# Designing a minibinder for a Cellvibrionales anti-anti-sigma factor

The binder covers a mostly helical surface of an anti-anti-sigma factor from Cellvibrionales, where methionine, valine, leucine and phenylalanine side chains lie among charged and polar groups. All structures here are computer-generated, and the effects on binding are predicted by evaluating them, not measured.

Target sequence: MSSGKILVYDDAGNYLLKLTGDVRVTLCGTLNRHMDMIFGSRMVNQVVIDMMEAECLDSTTLGILAKLGFHCRREYGVDAKIFCHNPSILRMLEVMGFDEIFDIFDQDIGKSVATIALEPITSEDAEIRRQVLEAHKTLIELCPENNAQFYDLINALESSS

Starting binder, 63 residues: MKEYIKKLIEFVLKNYGDEGVLIDVVDMLDLEIFNSMGAESLIEYFEKERKEVYEEFKKYLKQ

Co-folded model of the target and the binder:
Amino acid sequence: MSSGKILVYDDAGNYLLKLTGDVRVTLCGTLNRHMDMIFGSRMVNQVVIDMMEAECLDSTTLGILAKLGFHCRREYGVDAKIFCHNPSILRMLEVMGFDEIFDIFDQDIGKSVATIALEPITSEDAEIRRQVLEAHKTLIELCPENNAQFYDLINALESSS
Amino acid sequence: MKEYIKKLIEFVLKNYGDEGVLIDVVDMLDLEIFNSMGAESLIEYFEKERKEVYEEFKKYLKQ
Repeated sequence: MSSGKILVYDDAGNYLLKLTGDVRVTLCGTLNRHMDMIFGSRMVNQVVIDMMEAECLDSTTLGILAKLGFHCRREYGVDAKIFCHNPSILRMLEVMGFDEIFDIFDQDIGKSVATIALEPITSEDAEIRRQVLEAHKTLIELCPENNAQFYDLINALESSS
Repeated sequence: MKEYIKKLIEFVLKNYGDEGVLIDVVDMLDLEIFNSMGAESLIEYFEKERKEVYEEFKKYLKQ
């Protein structure tokens, strides 16, 4: 199993987020922390999510990315772009309704930039629970019909808090 | 059966809600969505791979 990595590039509001390997809930703290930097930006011209080397994404990671997509549309008027080749990941994106807020391309992004790998952070269990809860609420918001199966998880996390 | 799964998720996350258990619950729910696996695979997972937790859940249901 490939260890997951999150690589970033940011130049004058042109932002790239590259996901490689197995990116799941264990990296949600790292991902959310970096997203806060974008959420605080005064200007965003382009956001690209490069999934060409991602092997596995879970619903928590997808929910965090959905939050980014909503933010880009709401605050900057920008539709973020996803580049993905893996058929299993493309199916997850389709099922969860990602085409509602992302432009999705099954092709290489066609350019290379110098990226920096983010260091994984360790989060407290309570913070991880909050991030999982928020991510799945965002997936419900994106496509209630296709993501209704997450209601049991959401209800359990809210009632046990 | 649907109610049983809901109770299992609630019990597990309330009493054993560390990062590892949360990962397992999310993974099993994701598998249900993408592999058309029934909700019973979550029960089988806890019964097989987290037996001590599952036995405590069964005791909880008897209260």

The binder meets this surface with its first two helices. Each mutant is built on and compared with the reference, the best design so far, which is initially the starting binder.

1. What happens when Leu13Tyr in helix 1 joins Glu19Val, Asp30Ala and Phe34Met in helix 2? The mutant is less likely to bind, by the model. In the reference, Leu13 meets target Leu157, Glu19 lies near target Asp125, Asp30 hydrogen-bonds to target Ser59, and Phe34 covers target Met92, Val95 and Met96. The mutant cannot be placed reliably. Losing the Asp30 carboxylate may hurt, but no substitution is isolated.

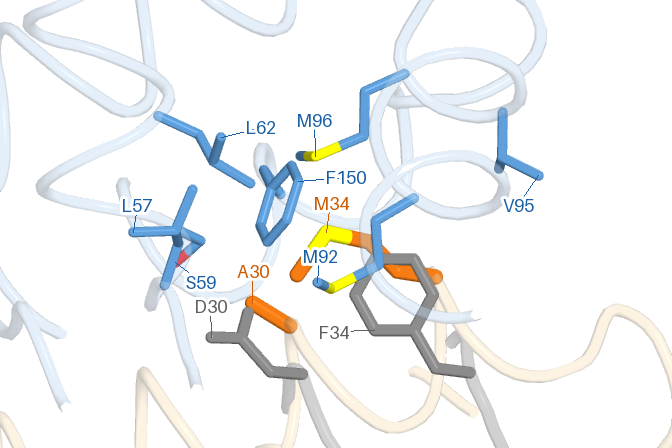
Phe34Met and Asp30Ala, with old side chains gray, new ones orange, and target residues including Ser59, Met92 and Met96 blue. The close-ups each come from a single predicted structure, whose polar contacts are dashed; the text counts only contacts that most of the models share.

2. How do Ile9Leu, Asp18Leu, Glu19Arg and Leu22Tyr fare together? They are expected to reduce affinity. Originally, Ile9 and the loop residue Asp18 only graze the target, while Glu19 rests against target Ile128 and Leu22 against target Arg129. The new arrangement is uncertain, though tyrosine could be too bulky here.

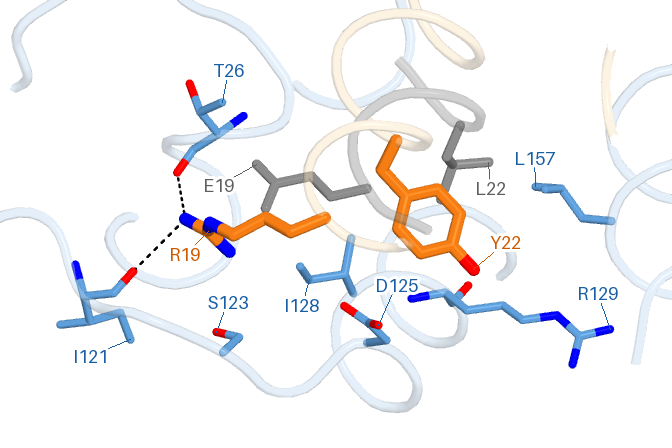
Leu22Tyr and Glu19Arg beside target Asp125, Ile128 and Arg129.

3. What does Ser36Gly do in the loop after helix 2? The modelled interface improves greatly, and this mutant becomes the reference. Neither residue holds a lasting target contact, although binder Leu13 now reaches target Ala156. Glycine permits backbone angles that serine disfavors, so it may help the helices settle against the target.

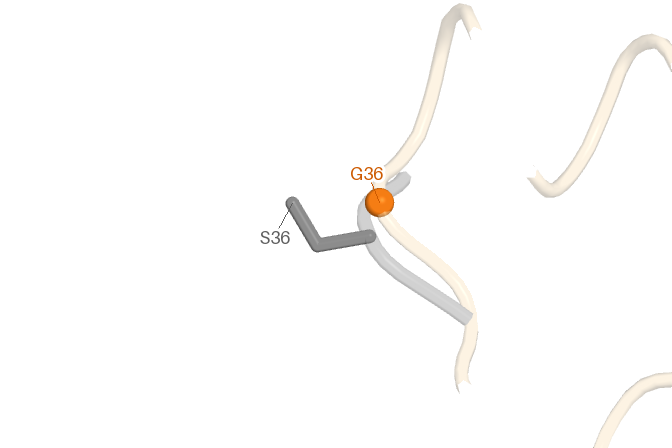
Ser36Gly, with no target residue near enough to show.

4. What follows from Phe34Asn? By the model, this mutant is far less likely to bind. The phenyl ring lies against target Met92, Val95 and Met96, whereas the asparagine version has no dependable placement. A small polar amide probably suits this oily patch poorly.

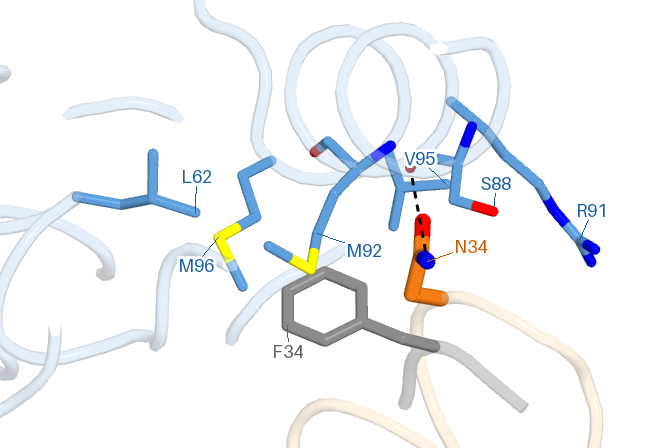
Phe34Asn with target Arg91, Met92, Val95 and Met96.

5. What comes of combining Leu13Val, Val26Ile, Glu32Ile and Phe34Leu? Expected affinity is about unchanged, so the reference stays. Val13 keeps target Ala156 and Leu157 but loses a backbone hydrogen bond to target Arg129. Ile26 adds target Val132, Ile32 leans on target Gln149, and Leu34 meets target Arg91 and Met92 while leaving Val95 and Met96. Binder Leu22 loses its packing, so gains and losses may cancel.

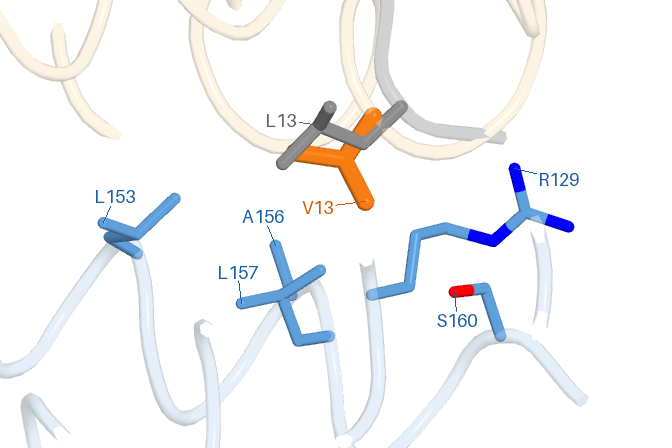
Leu13Val near target Arg129, Ala156 and Leu157.

6. How does Phe34Ile compare? The modelled interface deteriorates sharply. Isoleucine retains target Met92 but loses Val95, Met96 and the backbone hydrogen bond to Arg91, and binder Leu13 leaves target Ala156. Since leucine is tolerated in the previous combination, shape appears to matter: isoleucine branches nearer the backbone and may fit this helix position badly.

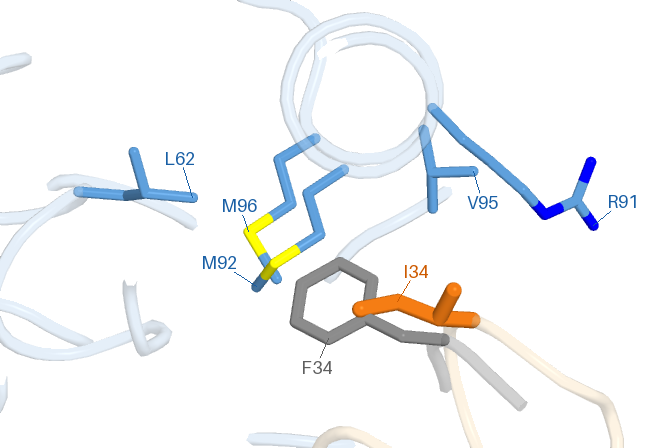
Phe34Ile alongside target Arg91, Met92, Val95 and Met96.

7. What about Ile33Ala and Phe34Ala with the loop substitutions Gly17Pro and Gly38Leu? This set is expected to reduce affinity greatly. In the reference, Ile33 meets target Gln149 and Phe150, Phe34 covers the methionine patch, and the glycines make little or no contact. The new contacts are unresolved, and either the missing ring or stiffer loops could contribute.

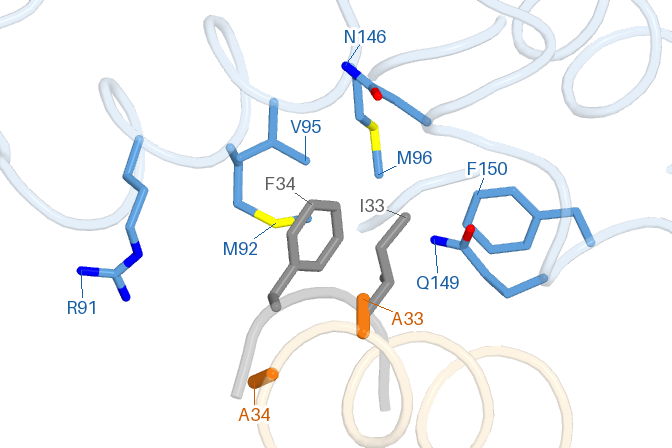
Ile33Ala and Phe34Ala with target Met92, Met96, Gln149 and Phe150.

8. What is the effect of Leu22Gln in helix 2? Binding becomes much less likely, by the model. Leucine nestles among target Ile128, Arg129 and Val132, while the mutant finds no trustworthy orientation. The site seems to prefer a hydrocarbon to an amide, which is costly to bury without hydrogen-bond partners.

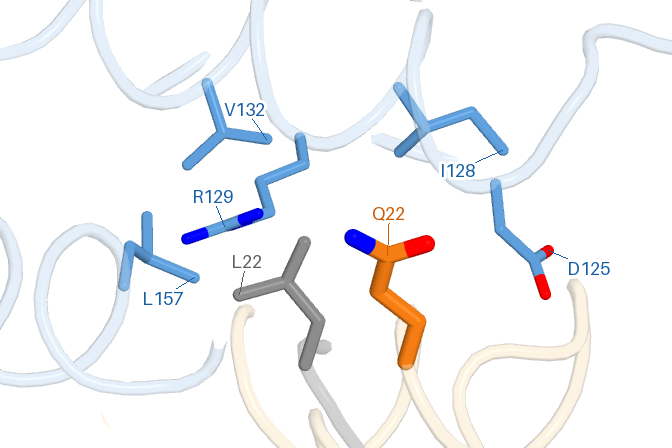
Leu22Gln among target Ile128, Arg129 and Val132.

9. What does Ile33Ala do alone? The modelled interface holds about steady, and the reference is retained. Alanine still touches target Gln149 and Phe150, and binder Leu29 now also reaches Phe150. The extra bulk of isoleucine appears dispensable, suggesting that the loss in mutant 7 involves the other substitutions.

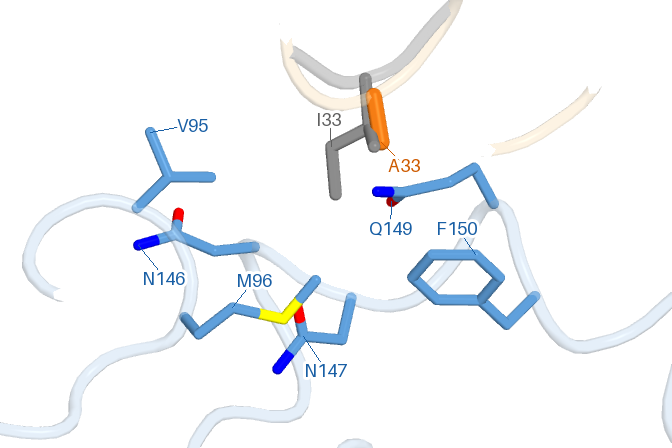
Ile33Ala next to target Gln149 and Phe150.

10. How does the design respond to Glu32Thr in helix 2? The substitution is expected to reduce affinity steeply. Glutamate only brushes target Gln149, and threonine makes no sustained contact. Binder Lys6 gains a salt bridge to target Asp152, but binder Val26 leaves target His136. Local contacts explain little, though threonine's weaker helix preference might shift the helix.

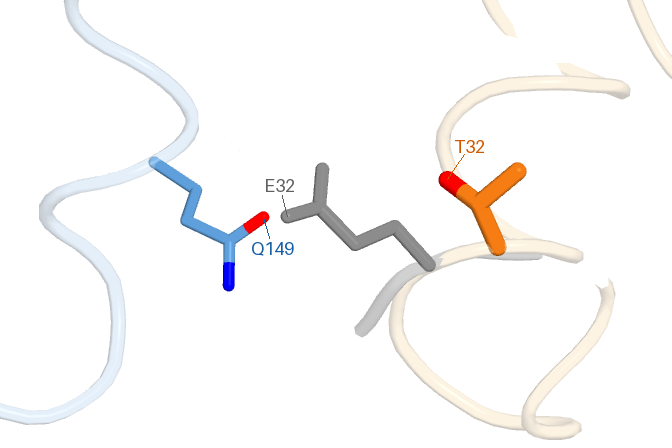
Glu32Thr beside target Gln149.

11. Where do Lys6Glu, Asp27Ser, Leu29Glu and Ile33Ala lead? The model makes this mutant far less likely to bind. In the reference, Lys6 touches target Asp152, Asp27 forms a salt bridge with target Arg24, and Leu29 rests on target Leu153. No reliable complex emerges for the mutant. Because Ile33Ala alone is neutral, suspicion falls on the lost bridge and on new acids facing an aspartate and a leucine.

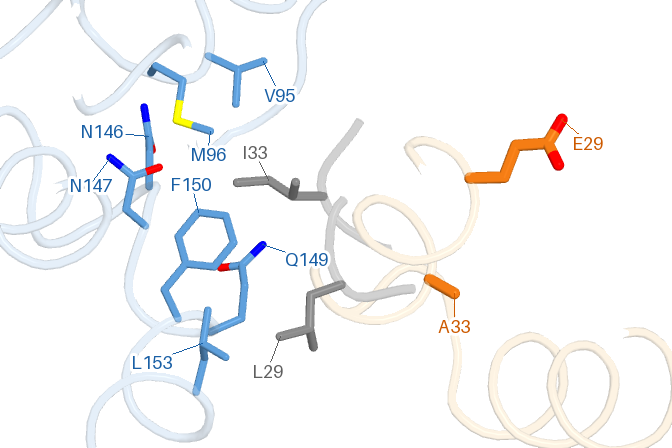
Ile33Ala and Leu29Glu overlaid on the earlier design's pose, near target Gln149, Phe150 and Leu153.

12. What results from pairing Leu22Phe with Glu32Ser? The modelled interface deteriorates markedly. Phe22 keeps target Ile128 and Arg129 but trades Val132 for Leu157, while Ser32, like glutamate, skims target Gln149. Binder Val26 moves from target His136 to Asp58. Either the larger ring or serine's weak helix preference could displace helix 2.

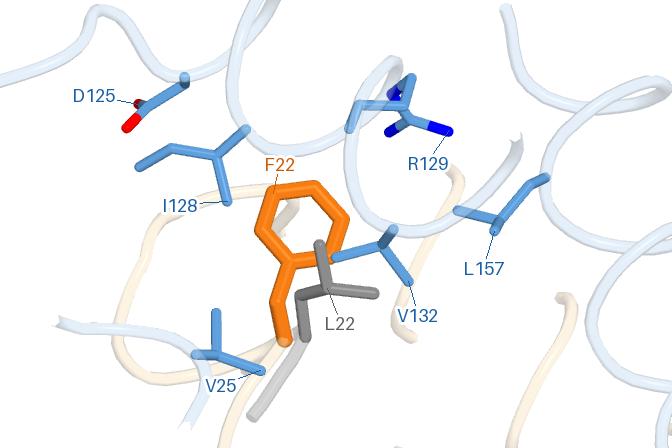
Leu22Phe with target Ile128, Arg129, Val132 and Leu157.

13. What do Gly17Lys and Glu19Val do around the start of helix 2? They are expected to enhance affinity, and both enter the reference. Where glycine makes only glancing contact, Lys17 hydrogen-bonds to the backbone of target Ser160, despite the nearby positive charge of target Arg129. Val19 keeps target Ile128 and meets Asp125 without glutamate's like charge. The new bond, the relieved repulsion or both may account for the gain.

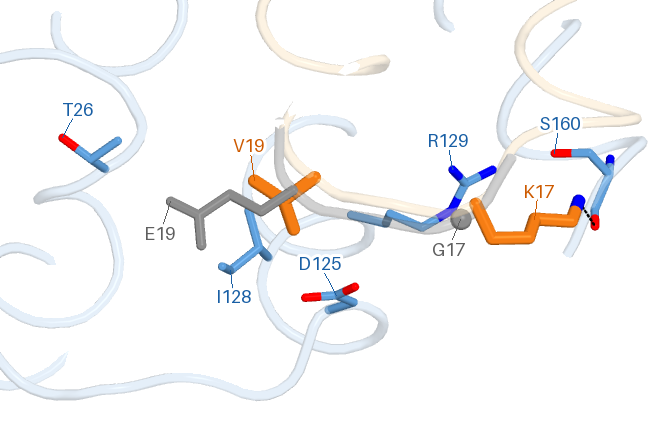
Glu19Val and Gly17Lys near target Asp125, Ile128, Arg129 and Ser160.

14. How does Leu22Phe behave alongside Ile33Ser? This mutant is much less likely to bind, by the model. Phe22 keeps leucine's current target partners, Arg129, Val132 and Leu157. Ser33 exchanges packing against target Gln149 and Phe150 for a hydrogen bond to Gln149, and binder Val26 again leaves target His136. Ring bulk and a hydroxyl beside the target's phenylalanine are both plausible causes.

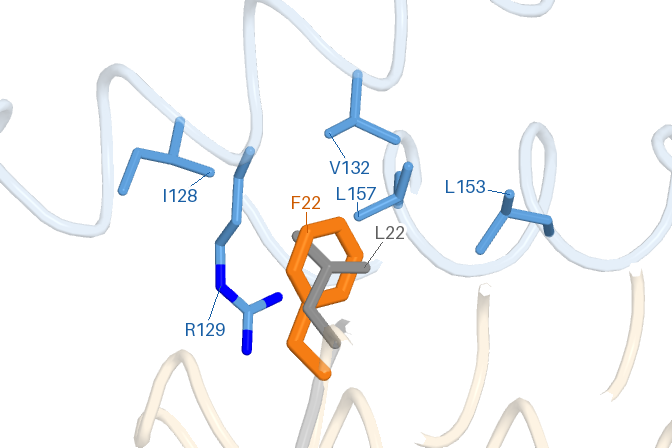
Leu22Phe amid target Arg129, Val132 and Leu157.

15. What if Ile23Ser, Glu32Ala and Phe34Leu accompany Ser41Ile in helix 3? The modelled interface improves, and all four are carried forward. Ser23 and Ala32 loosen contact with target Val25 and Gln149 respectively, and position 41 still has no regular partner. Leu34 keeps target Met92 and trades Val95 and Met96 for packing and a backbone hydrogen bond with Arg91. Elsewhere, binder Asp30 reaches target Met92, and binder Met37 gains a backbone hydrogen bond to target Gln149. Alanine and leucine may steady helix 2, but no single substitution can take the credit.

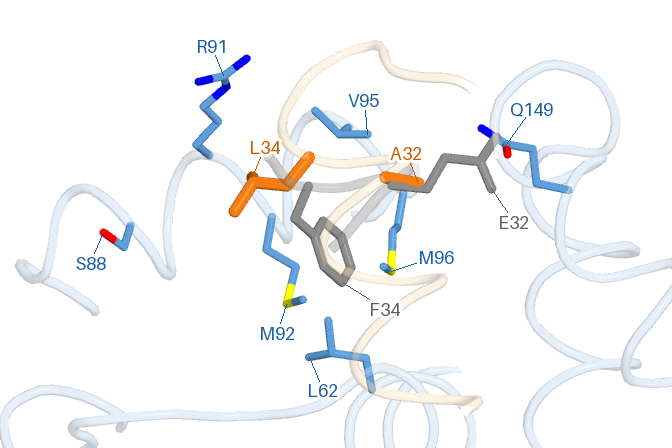
Phe34Leu and Glu32Ala with target Arg91, Met92 and Gln149.

16. What happens with Asp27Leu and Leu29Ala in the middle of helix 2? The pair is expected to reduce affinity severely. Leu27 touches target Arg24 but cannot form aspartate's salt bridge, and Ala29 no longer reaches target Phe150 or Leu153. Either loss could outweigh the packing gained near the start of the helix.

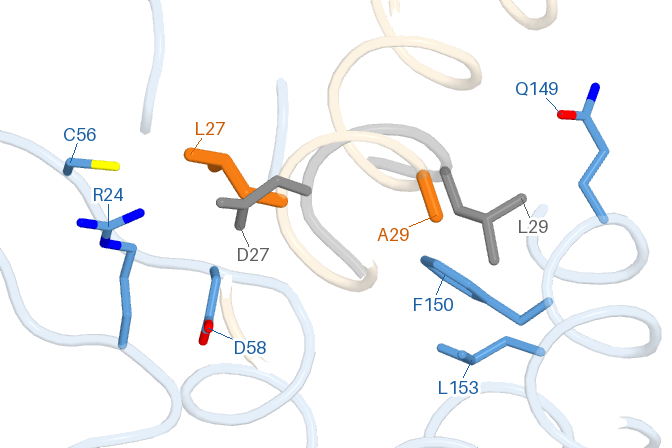
Asp27Leu and Leu29Ala beside target Arg24, Asp58, Phe150 and Leu153.

The best design overall is mutant 15, which carries Gly17Lys, Glu19Val, Ile23Ser, Glu32Ala, Phe34Leu, Ser36Gly and Ser41Ile. Its interface is confidently predicted, and by the model it is far more likely to bind than the starting binder.

Final binder: MKEYIKKLIEFVLKNYKDVGVLSDVVDMLDLAILNGMGAEILIEYFEKERKEVYEEFKKYLKQ

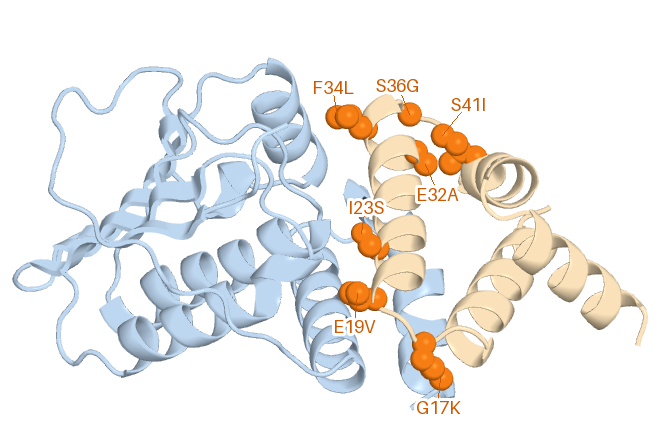
The whole final complex, with the target pale blue, the binder pale orange and side chains that differ from the start as orange spheres.

The predictions favor an interface carried by binder helix 2, supported by Leu13 against target Ala156 and Leu157. They favor leucine at 22 against target Arg129 and Val132, leucine at 29 against target Phe150 and Leu153, isoleucine or alanine at 33, and leucine or phenylalanine at 34 against target Met92. The best design also keeps Val26 on target His136, Asp27 paired with target Arg24 and Asp30 bonded to target Ser59, although these three, like Leu13 and Leu29, are never changed alone.

Around this core, the model prefers glycine at binder position 36, and lysine at 17 together with valine at 19. It disfavors glutamine at 22, threonine at 32, and asparagine or isoleucine at 34. Less certainly, since the evidence comes from combined substitutions, it also argues against an aromatic ring at 22, a small or acidic residue at 29, serine at 32 or 33, and giving up Asp27 or Asp30.